Mutating a helical minibinder against RecX

The starting design is a 90-residue, four-helix minibinder that lies against the regulatory protein RecX from Gammaproteobacteria. All structures here are computer models of the complex, and all outcomes are predictions drawn from them, not measurements.

Target sequence: MTIRVAAMNLLARREYSMKELVSRLVNKFPKEEVMETLEQLKNENLQSDLRYAEMRVRVRSKAGYGSLFIENELVSAGLDAELVSSVIRSSDLDWVHLAAIQKQKKVFKDDAHLRRYLYRKGFENSVIQKVIKGE

Starting binder sequence: MSKLDKLVDEYIERAKEIHKAGGSIEEQVQAAQDFQDALFKLADEDDSISEDDVFEAIDKGRNKNVKMQKENEVDLEALALGIYKKGREN

In silico complex, binder last:
Amino acid sequence: MTIRVAAMNLLARREYSMKELVSRLVNKFPKEEVMETLEQLKNENLQSDLRYAEMRVRVRSKAGYGSLFIENELVSAGLDAELVSSVIRSSDLDWVHLAAIQKQKKVFKDDAHLRRYLYRKGFENSVIQKVIKGE
Amino acid sequence: MSKLDKLVDEYIERAKEIHKAGGSIEEQVQAAQDFQDALFKLADEDDSISEDDVFEAIDKGRNKNVKMQKENEVDLEALALGIYKKGREN
């Protein structure tokens, strides 16, 4: 099985970051050959960190996570921080509305309990303040 | 070193270990969640630690993780370029 076939089998199932593809393939193939092959797939637009980021933003926002959680996940996936910021900004998501949905899904003891929960989900403090105030 | 700073450092060391082992994005996410849970637990047990102190520690951990991940990405690119020039490893 060639490196290209192995990589294309993974990409056929979903988007992958370059870092994750490298990580999965270097266990089976020489690192230098993996890097060369994946650079070719990137140049052919068969692998795209941009599409990966767009997919993660959609998945995580729908699952109730805030922008800070998604930024951390994408940076940990090896994406450039400027690209990550750009993708999140251009998603045009209403983070206040998304956080308000999380507030409605549970019963919270007080505002401190709600603030802790929303912070753990990765919402920005400015977003959380608006949700607590009900604005 | 504060108790909060100790937890930040422990999180960053765990994130480095996960990265070096080729660990999954889900493992990185779990490390971050465990770190946040530990911070809030510490604040629940120590009245001298405010929620704002915890939020600041979370932000500090995120910023340090961004820096650590960027440093490792530069290493991959430098290795690819350096492999041609040196023709070997170390």

The binder's second and third helices make most of the contact. Binder Ile25, Gln28, Val29, Asn65, Val66 and Gln69 meet the target helix running from Phe69 to Ala77. Binder Asp37, Phe40, Asp44, Phe55, Ile58 and Asp59 face a basic patch formed by target Arg115, Arg116 and Arg120 around Tyr119. From the first helix, binder His19 hydrogen-bonds to target Lys19. Each round mutates one binder residue and compares the result with the best design so far.

Round 1 tries Tyr84→Gln in the fourth helix, where the tyrosine has no lasting contact with the target. The mutation is predicted to be tolerated, with no real gain. Glutamine makes no steady contact either, which probably explains the indifference, and the starting design is kept.

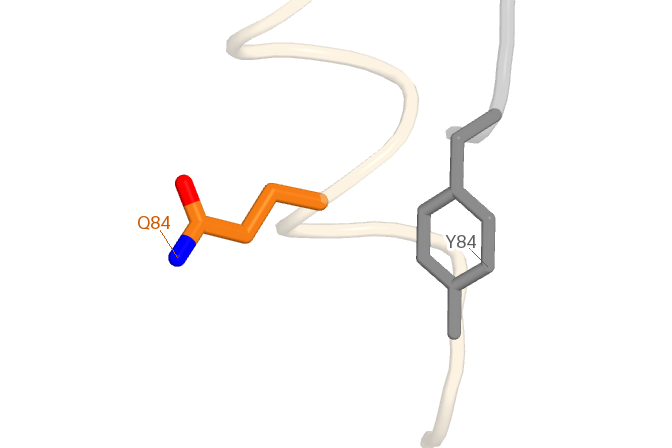
Tyr84→Gln, with the old side chain in gray and the new one in orange; target residues, blue in these close-ups, are too distant to be drawn here. In every panel, a dashed line is a polar contact in that particular model; the text counts only contacts that most of the models share.

Round 2 makes Leu81→Asp, replacing another fourth-helix residue that has no consistent partner on the target. This is predicted to boost binding. Asp81 lies against target Lys31 and forms a salt bridge with it, while binder Leu79, Ala80 and Ile83 come to touch target Lys19, Lys31 and Ser23, respectively. The charge pair seems to draw this helix into the interface. Asp81 is carried forward.

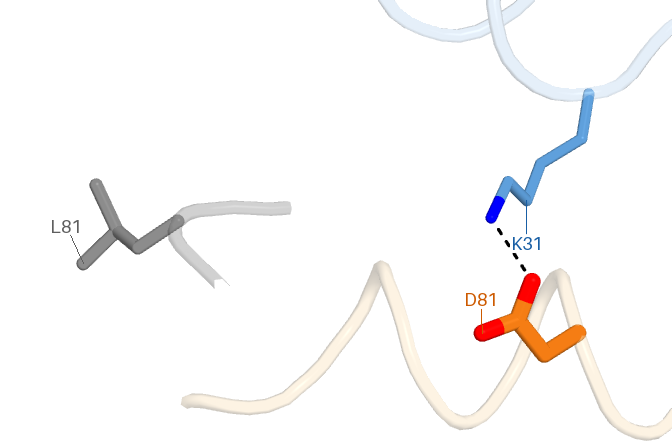
Leu81→Asp, shown with target Lys31.

In round 3, Asn65→Gln lengthens a third-helix side chain that hydrogen-bonds to target Asn72 and Ser76. The variant ranks lower. Gln65 keeps the bond to Ser76 but not to Asn72, and although the second helix picks up contacts, binder Leu76 and Leu79 leave target Lys19. An extra methylene probably places the amide too far out to bridge its partners, so Asn65 stays.

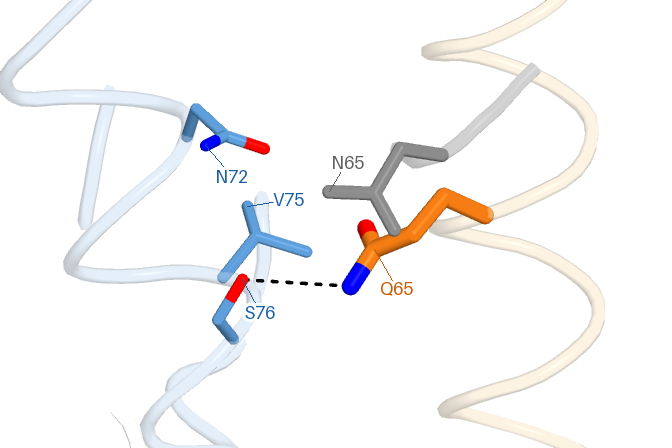
Asn65→Gln, shown with target Asn72, Val75 and Ser76.

Round 4 tests Gln33→Lys in the second helix, where glutamine only grazes target Phe69 and Arg120. Predicted binding is essentially unchanged. The lysine just brushes target Tyr65, and binder Phe40 gains contact with target Arg120. Neither side chain at position 33 appears engaged enough to matter, and the mutation is not kept.

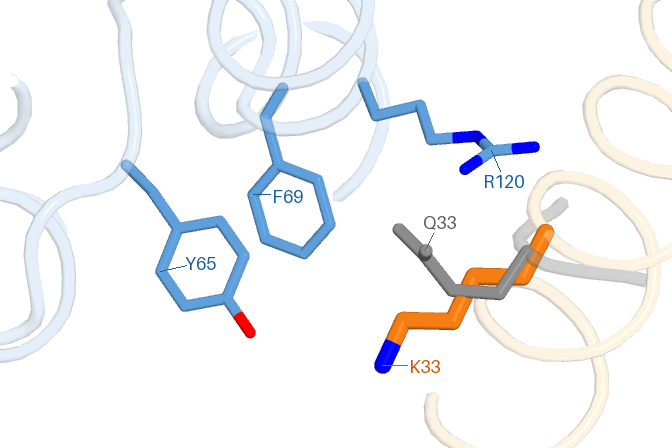
Gln33→Lys, shown with target Tyr65, Phe69 and Arg120.

Round 5 turns to the neighboring position with Ala32→Leu; the alanine scarcely reaches target Asn72. The change is computed to be favorable. Leucine rests against Asn72, and binder Gln36 gains a hydrogen bond to the backbone of target Arg120, though binder Leu79 and Asp81 lose some packing against the target's lysines. The larger side chain likely fills space that alanine leaves empty. Leu32 joins the best design so far.

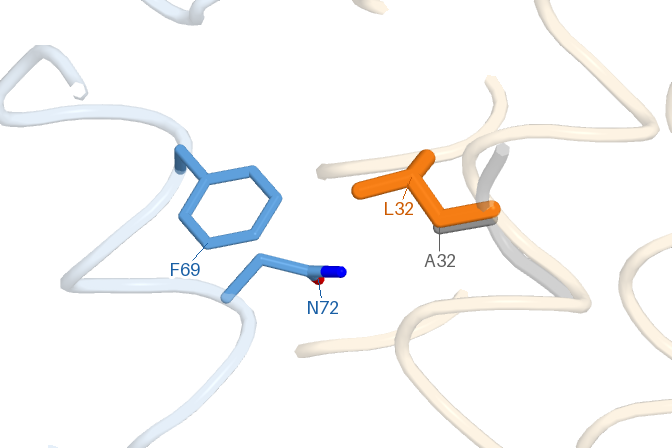
Ala32→Leu, shown with target Phe69 and Asn72.

Round 6 introduces Gln69→Phe in the third helix, where the glutamine lies across target Val75 and Ser76. The variant ranks about level with the best design so far. The ring covers the same residues, and binder Leu79 and Asp81 recover their packing on target Lys19 and Lys31. Phenylalanine seems able to stand in for glutamine without adding a net benefit, so Gln69 remains.

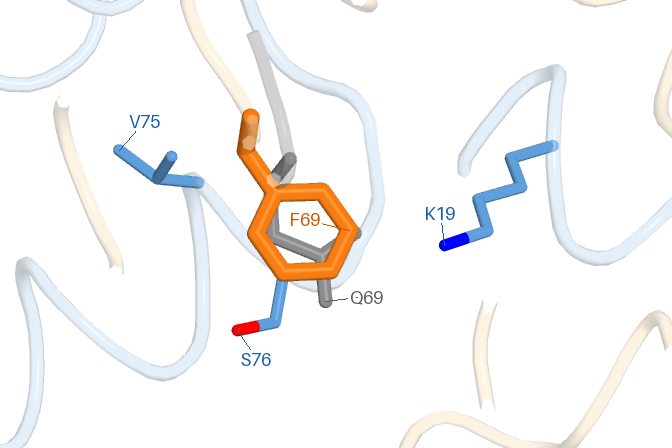
Gln69→Phe, shown with target Lys19, Val75 and Ser76.

Round 7 brings Ile58→Phe, at a third-helix position that leans on target Tyr119. This is predicted to diminish binding. Phe58 still meets the tyrosine, now joined by binder Gln36 and Phe40, but polar links break: binder Gln36 to the target Arg120 backbone, binder Asp52 to target Arg115, and binder Asn65 to target Ser76. The bulkier ring may force an adjustment that costs more than the added packing returns. Ile58 is retained.

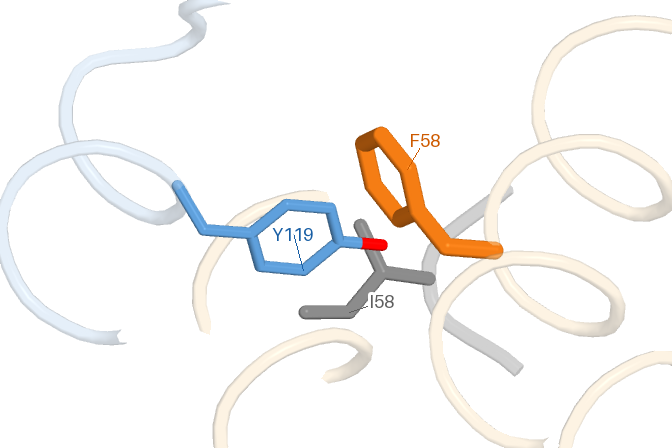
Ile58→Phe, shown with target Tyr119.

In round 8, Gly22→Ile alters the loop between the first two helices, where glycine makes only glancing contact with target Ser23. The variant ranks far lower and is dropped. Isoleucine hardly touches Ser23 either. Despite some new packing elsewhere, binder Ile25 leaves target Glu73, and the hydrogen bonds from binder Gln36 to target Arg120 and binder Asn65 to target Ser76 disappear. Glycine can adopt backbone angles that a β-branched residue resists, so a strained turn is a plausible cause.

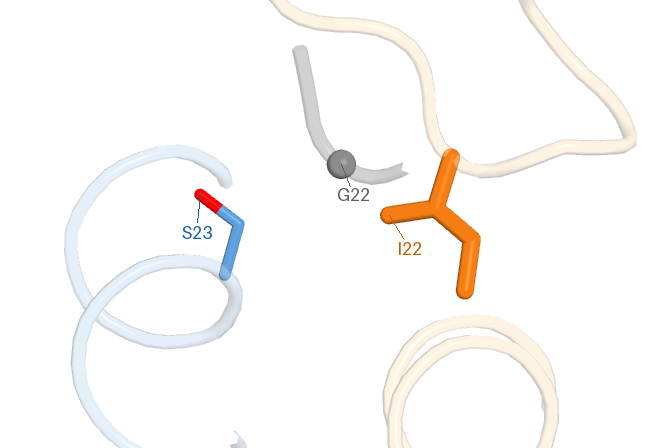
Gly22→Ile, shown with target Ser23.

Round 9 tries Gln69→Lys, again replacing the glutamine over target Val75 and Ser76. It is predicted to be severely damaging and is discarded. Lysine touches the same residues, but other third-helix contacts fail: binder Asp52 with target Arg115, binder Asp59 with target Tyr119, and binder Val66 with target Val75. A positive charge may be unwelcome so near target Lys19, though the contacts do not establish this.

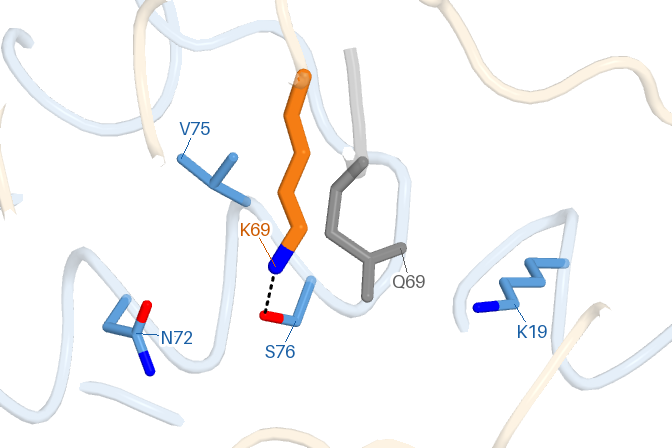
Gln69→Lys, shown with target Lys19, Asn72, Val75 and Ser76.

Round 10 makes Ile25→Thr near the start of the second helix, where isoleucine sits against target Glu73 and Ala77. The mutation is predicted to be advantageous. Threonine keeps these contacts, and binder Leu79 and Asp81 settle back onto target Lys19 and Lys31. A smaller, more polar side chain that keeps the β-branch may fit better beside the glutamate, although no new hydrogen bond appears. Thr25 is carried forward alongside Leu32 and Asp81.

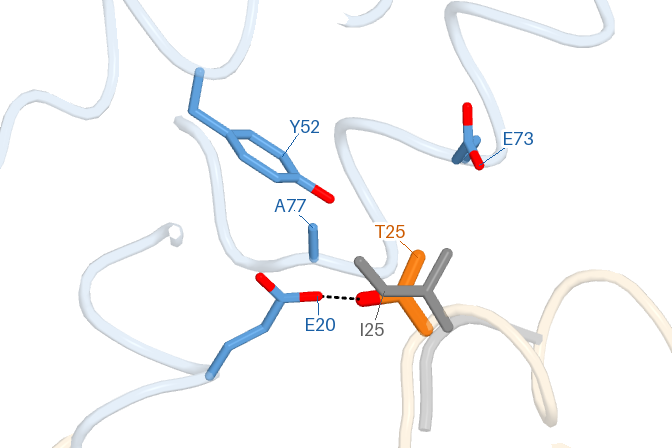
Ile25→Thr, shown with target Glu20, Tyr52, Glu73 and Ala77.

Round 11 places Gln69→Tyr at the position that covers target Val75 and Ser76. It is computed to be unfavorable, and glutamine stays. Tyrosine preserves that coverage, while binder Val74 reaches target Gly78 and binder Leu76 reaches target Val22 and Met35. These contacts do not explain the decline, a reminder that touching more of the target need not improve a design.

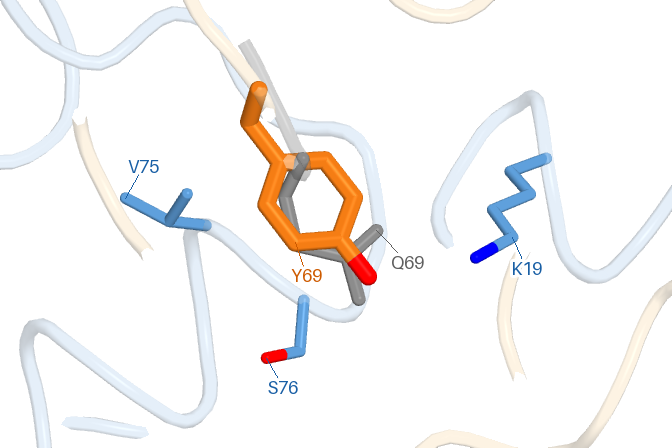
Gln69→Tyr, shown with target Lys19, Val75 and Ser76.

In round 12, Asn65→Phe replaces the amide that hydrogen-bonds to target Asn72 and Ser76. The variant ranks lower and is set aside. The ring rests on target Val75 and Ser76, and binder Arg62 gains a salt bridge to target Glu71. However, binder His19 loses its bond to target Lys19, and binder Gln69 slips off target Ser76. Nonpolar contact apparently cannot make up for the asparagine's hydrogen bonds.

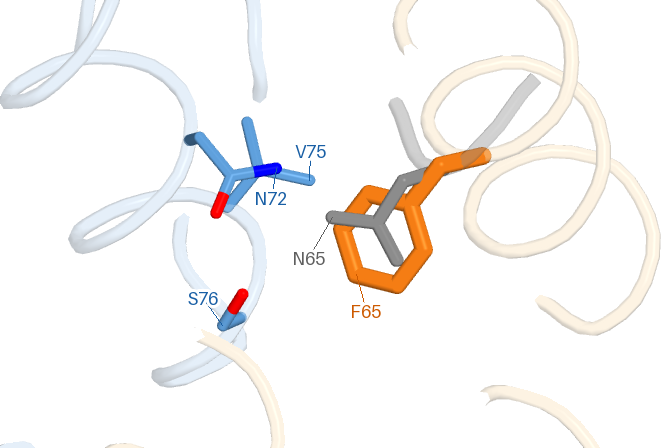
Asn65→Phe, shown with target Asn72, Val75 and Ser76.

Round 13 tests Gln28→Leu in the second helix, where glutamine presses against target Ser76. This is predicted to diminish binding sharply, so Gln28 is kept. Leucine still touches the serine, and the only contact lost is between binder Leu76 and target Lys19. That hardly accounts for so large a drop, though a polar amide may suit the serine's surroundings better than a branched hydrocarbon.

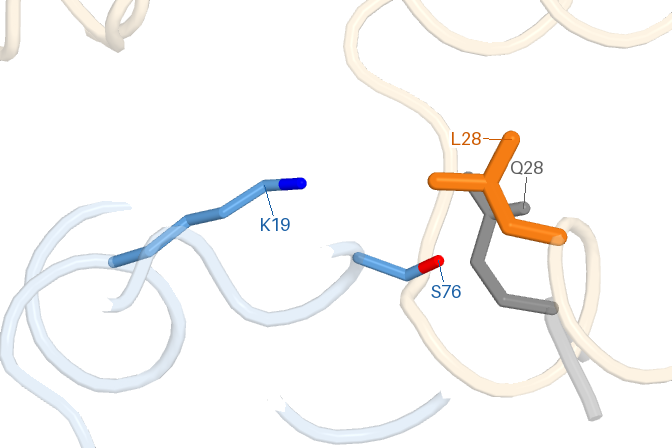
Gln28→Leu, shown with target Lys19 and Ser76.

Round 14 introduces Gln36→Phe, at the second-helix residue that hydrogen-bonds to the backbone of target Arg120. The result is computed to be strongly unfavorable. Phenylalanine lies against target Tyr119 and Arg120 but cannot make that bond. Binder Asn65 also loses its bonds to target Asn72 and Ser76, even as binder Arg62 pairs with target Glu71. The ring probably disturbs the fit well beyond its own site, and Gln36 stays.

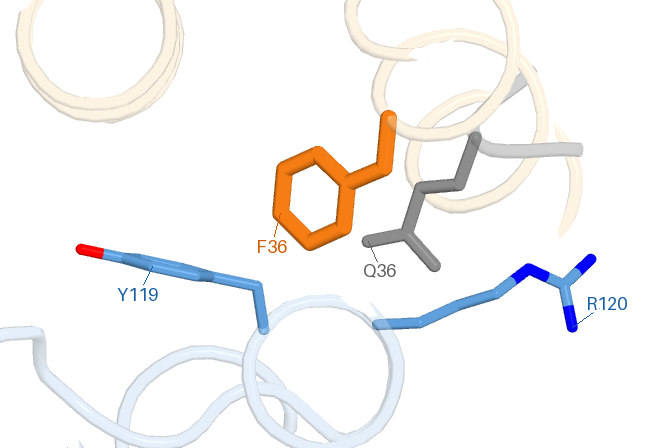
Gln36→Phe, shown with target Tyr119 and Arg120.

Round 15 makes Asn65→Leu, putting a side chain of similar size in place of the one bonded to target Asn72 and Ser76. The variant ranks much lower and is not adopted. Leucine touches only target Val75, and the binder moves on the target. Binder Tyr11 now hydrogen-bonds to target Asn72, while binder Thr25 leaves target Ala77 and binder Gln36 loses its bond to target Arg120. Together with the glutamine and phenylalanine results, this suggests that the site needs both the polarity and the short reach of asparagine.

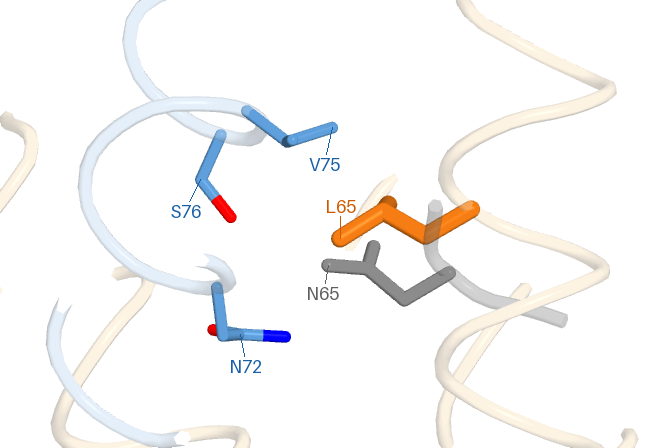
Asn65→Leu, shown with target Asn72, Val75 and Ser76.

In round 16, Glu77→Asp shortens a fourth-helix residue that lightly brushes target Lys31 and Met35. The change is predicted to be neutral and is not carried forward. Asp77 does form a salt bridge with Lys31. Since binder Asp81 already pairs with that lysine, a further acidic partner may have little to add.

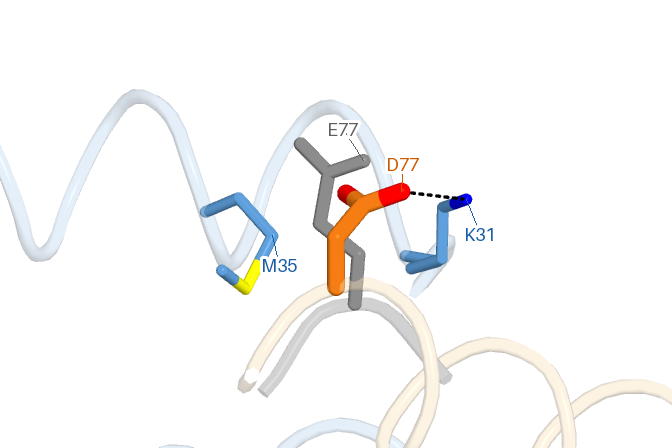
Glu77→Asp, shown with target Lys31 and Met35.

Round 17 tries Phe40→His in the second helix, where the phenyl ring lies against target Arg116. The mutation is predicted to be damaging. Histidine keeps the contact and even adds a hydrogen bond to the arginine. Its smaller, more polar ring may be a poorer surface for the arginine to rest on, and an exposed hydrogen bond often gains little over one to water. Phe40 remains.

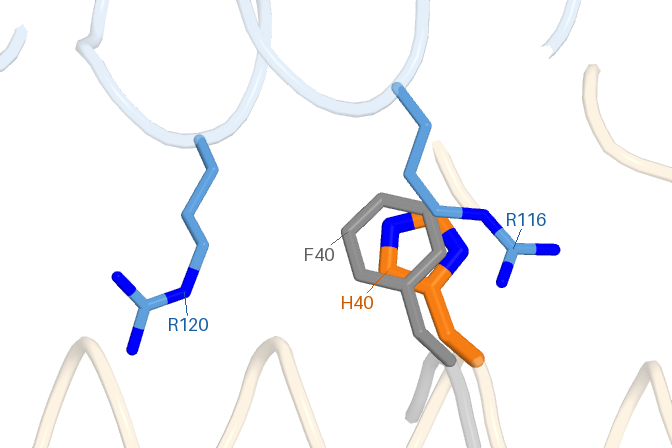
Phe40→His, shown with target Arg116 and Arg120.

Round 18 makes Gln69→Ile at the site facing target Val75 and Ser76. The variant ranks lower, leaving glutamine in place. Isoleucine touches the same residues, but the hydrogen bonds from binder His19 to target Lys19 and from binder Asn65 to target Ser76 are lost. Every side chain tried here reaches Val75 and Ser76, so the differences probably lie in how each is accommodated by its neighbors.

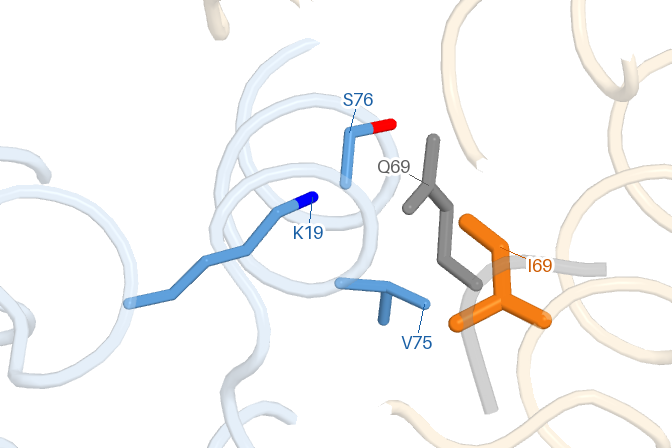
Gln69→Ile, shown with target Lys19, Val75 and Ser76.

Round 19 tests Thr25→Leu, replacing the threonine that sits against target Glu73 and Ala77. It is predicted to diminish binding greatly and is not kept. Leucine meets the same residues, and binder Tyr11 gains a hydrogen bond to target Asn72, so the contacts alone do not explain the fall. With threonine ahead of isoleucine and leucine well behind threonine, the site appears to prefer a compact, β-branched side chain.

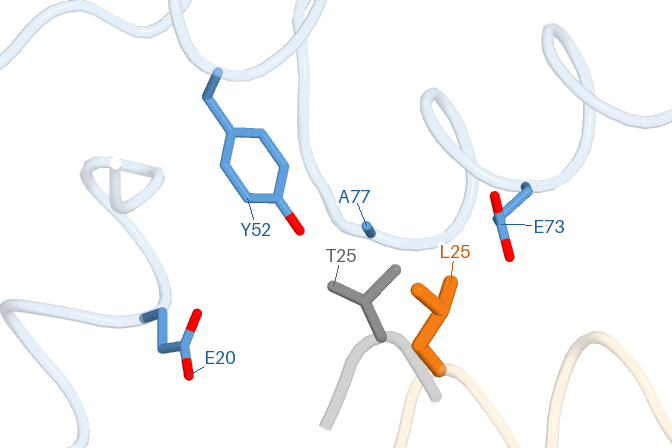
Thr25→Leu, shown with target Glu20, Tyr52, Glu73 and Ala77.

The best design overall is the one from round 10, carrying Ile25→Thr/Ala32→Leu/Leu81→Asp. It ranks far higher than the starting design, and its interface is modeled with confidence.

Final binder sequence: MSKLDKLVDEYIERAKEIHKAGGSTEEQVQALQDFQDALFKLADEDDSISEDDVFEAIDKGRNKNVKMQKENEVDLEALADGIYKKGREN

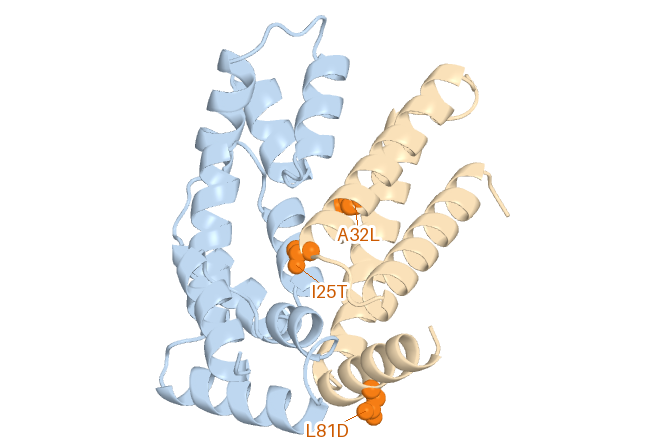
The final complex, with the target in pale blue, the binder in pale orange and the side chains that differ from the start as orange spheres.

Against RecX, the predictions favor a binder that fits closely along the target helix bearing Asn72, Glu73, Val75, Ser76 and Ala77. On the binder, that means a short amide at position 65 to hydrogen-bond with target Asn72 and Ser76, leucine at 32 to reach target Asn72, and a compact threonine at 25 beside target Glu73 and Ala77. Glutamine suits binder positions 28 and 69 next to target Ser76, with phenylalanine the only tolerated substitute among those tried at 69.

At the target's arginine-rich patch, the favored design keeps acidic binder residues at 37, 44, 51 and 52 as salt-bridge partners, though these were never varied. It also keeps binder Phe40 against target Arg116, Gln36 bonded to the target Arg120 backbone, and isoleucine rather than phenylalanine at 58. In the fourth helix, an aspartate at 81 pairs with target Lys31 and appears to bring its neighbors into contact, while the changes tried at binder positions 33, 77 and 84 make little predicted difference.

The predictions argue against swapping the binder's amides at 28, 36 and 65 for hydrophobic side chains, placing lysine, tyrosine or isoleucine at 69, using leucine at 25, or replacing the loop glycine at 22 with a bulky, branched residue. Extra contact is generally not favored when it comes at the cost of the hydrogen bonds that seem to hold the binder in position.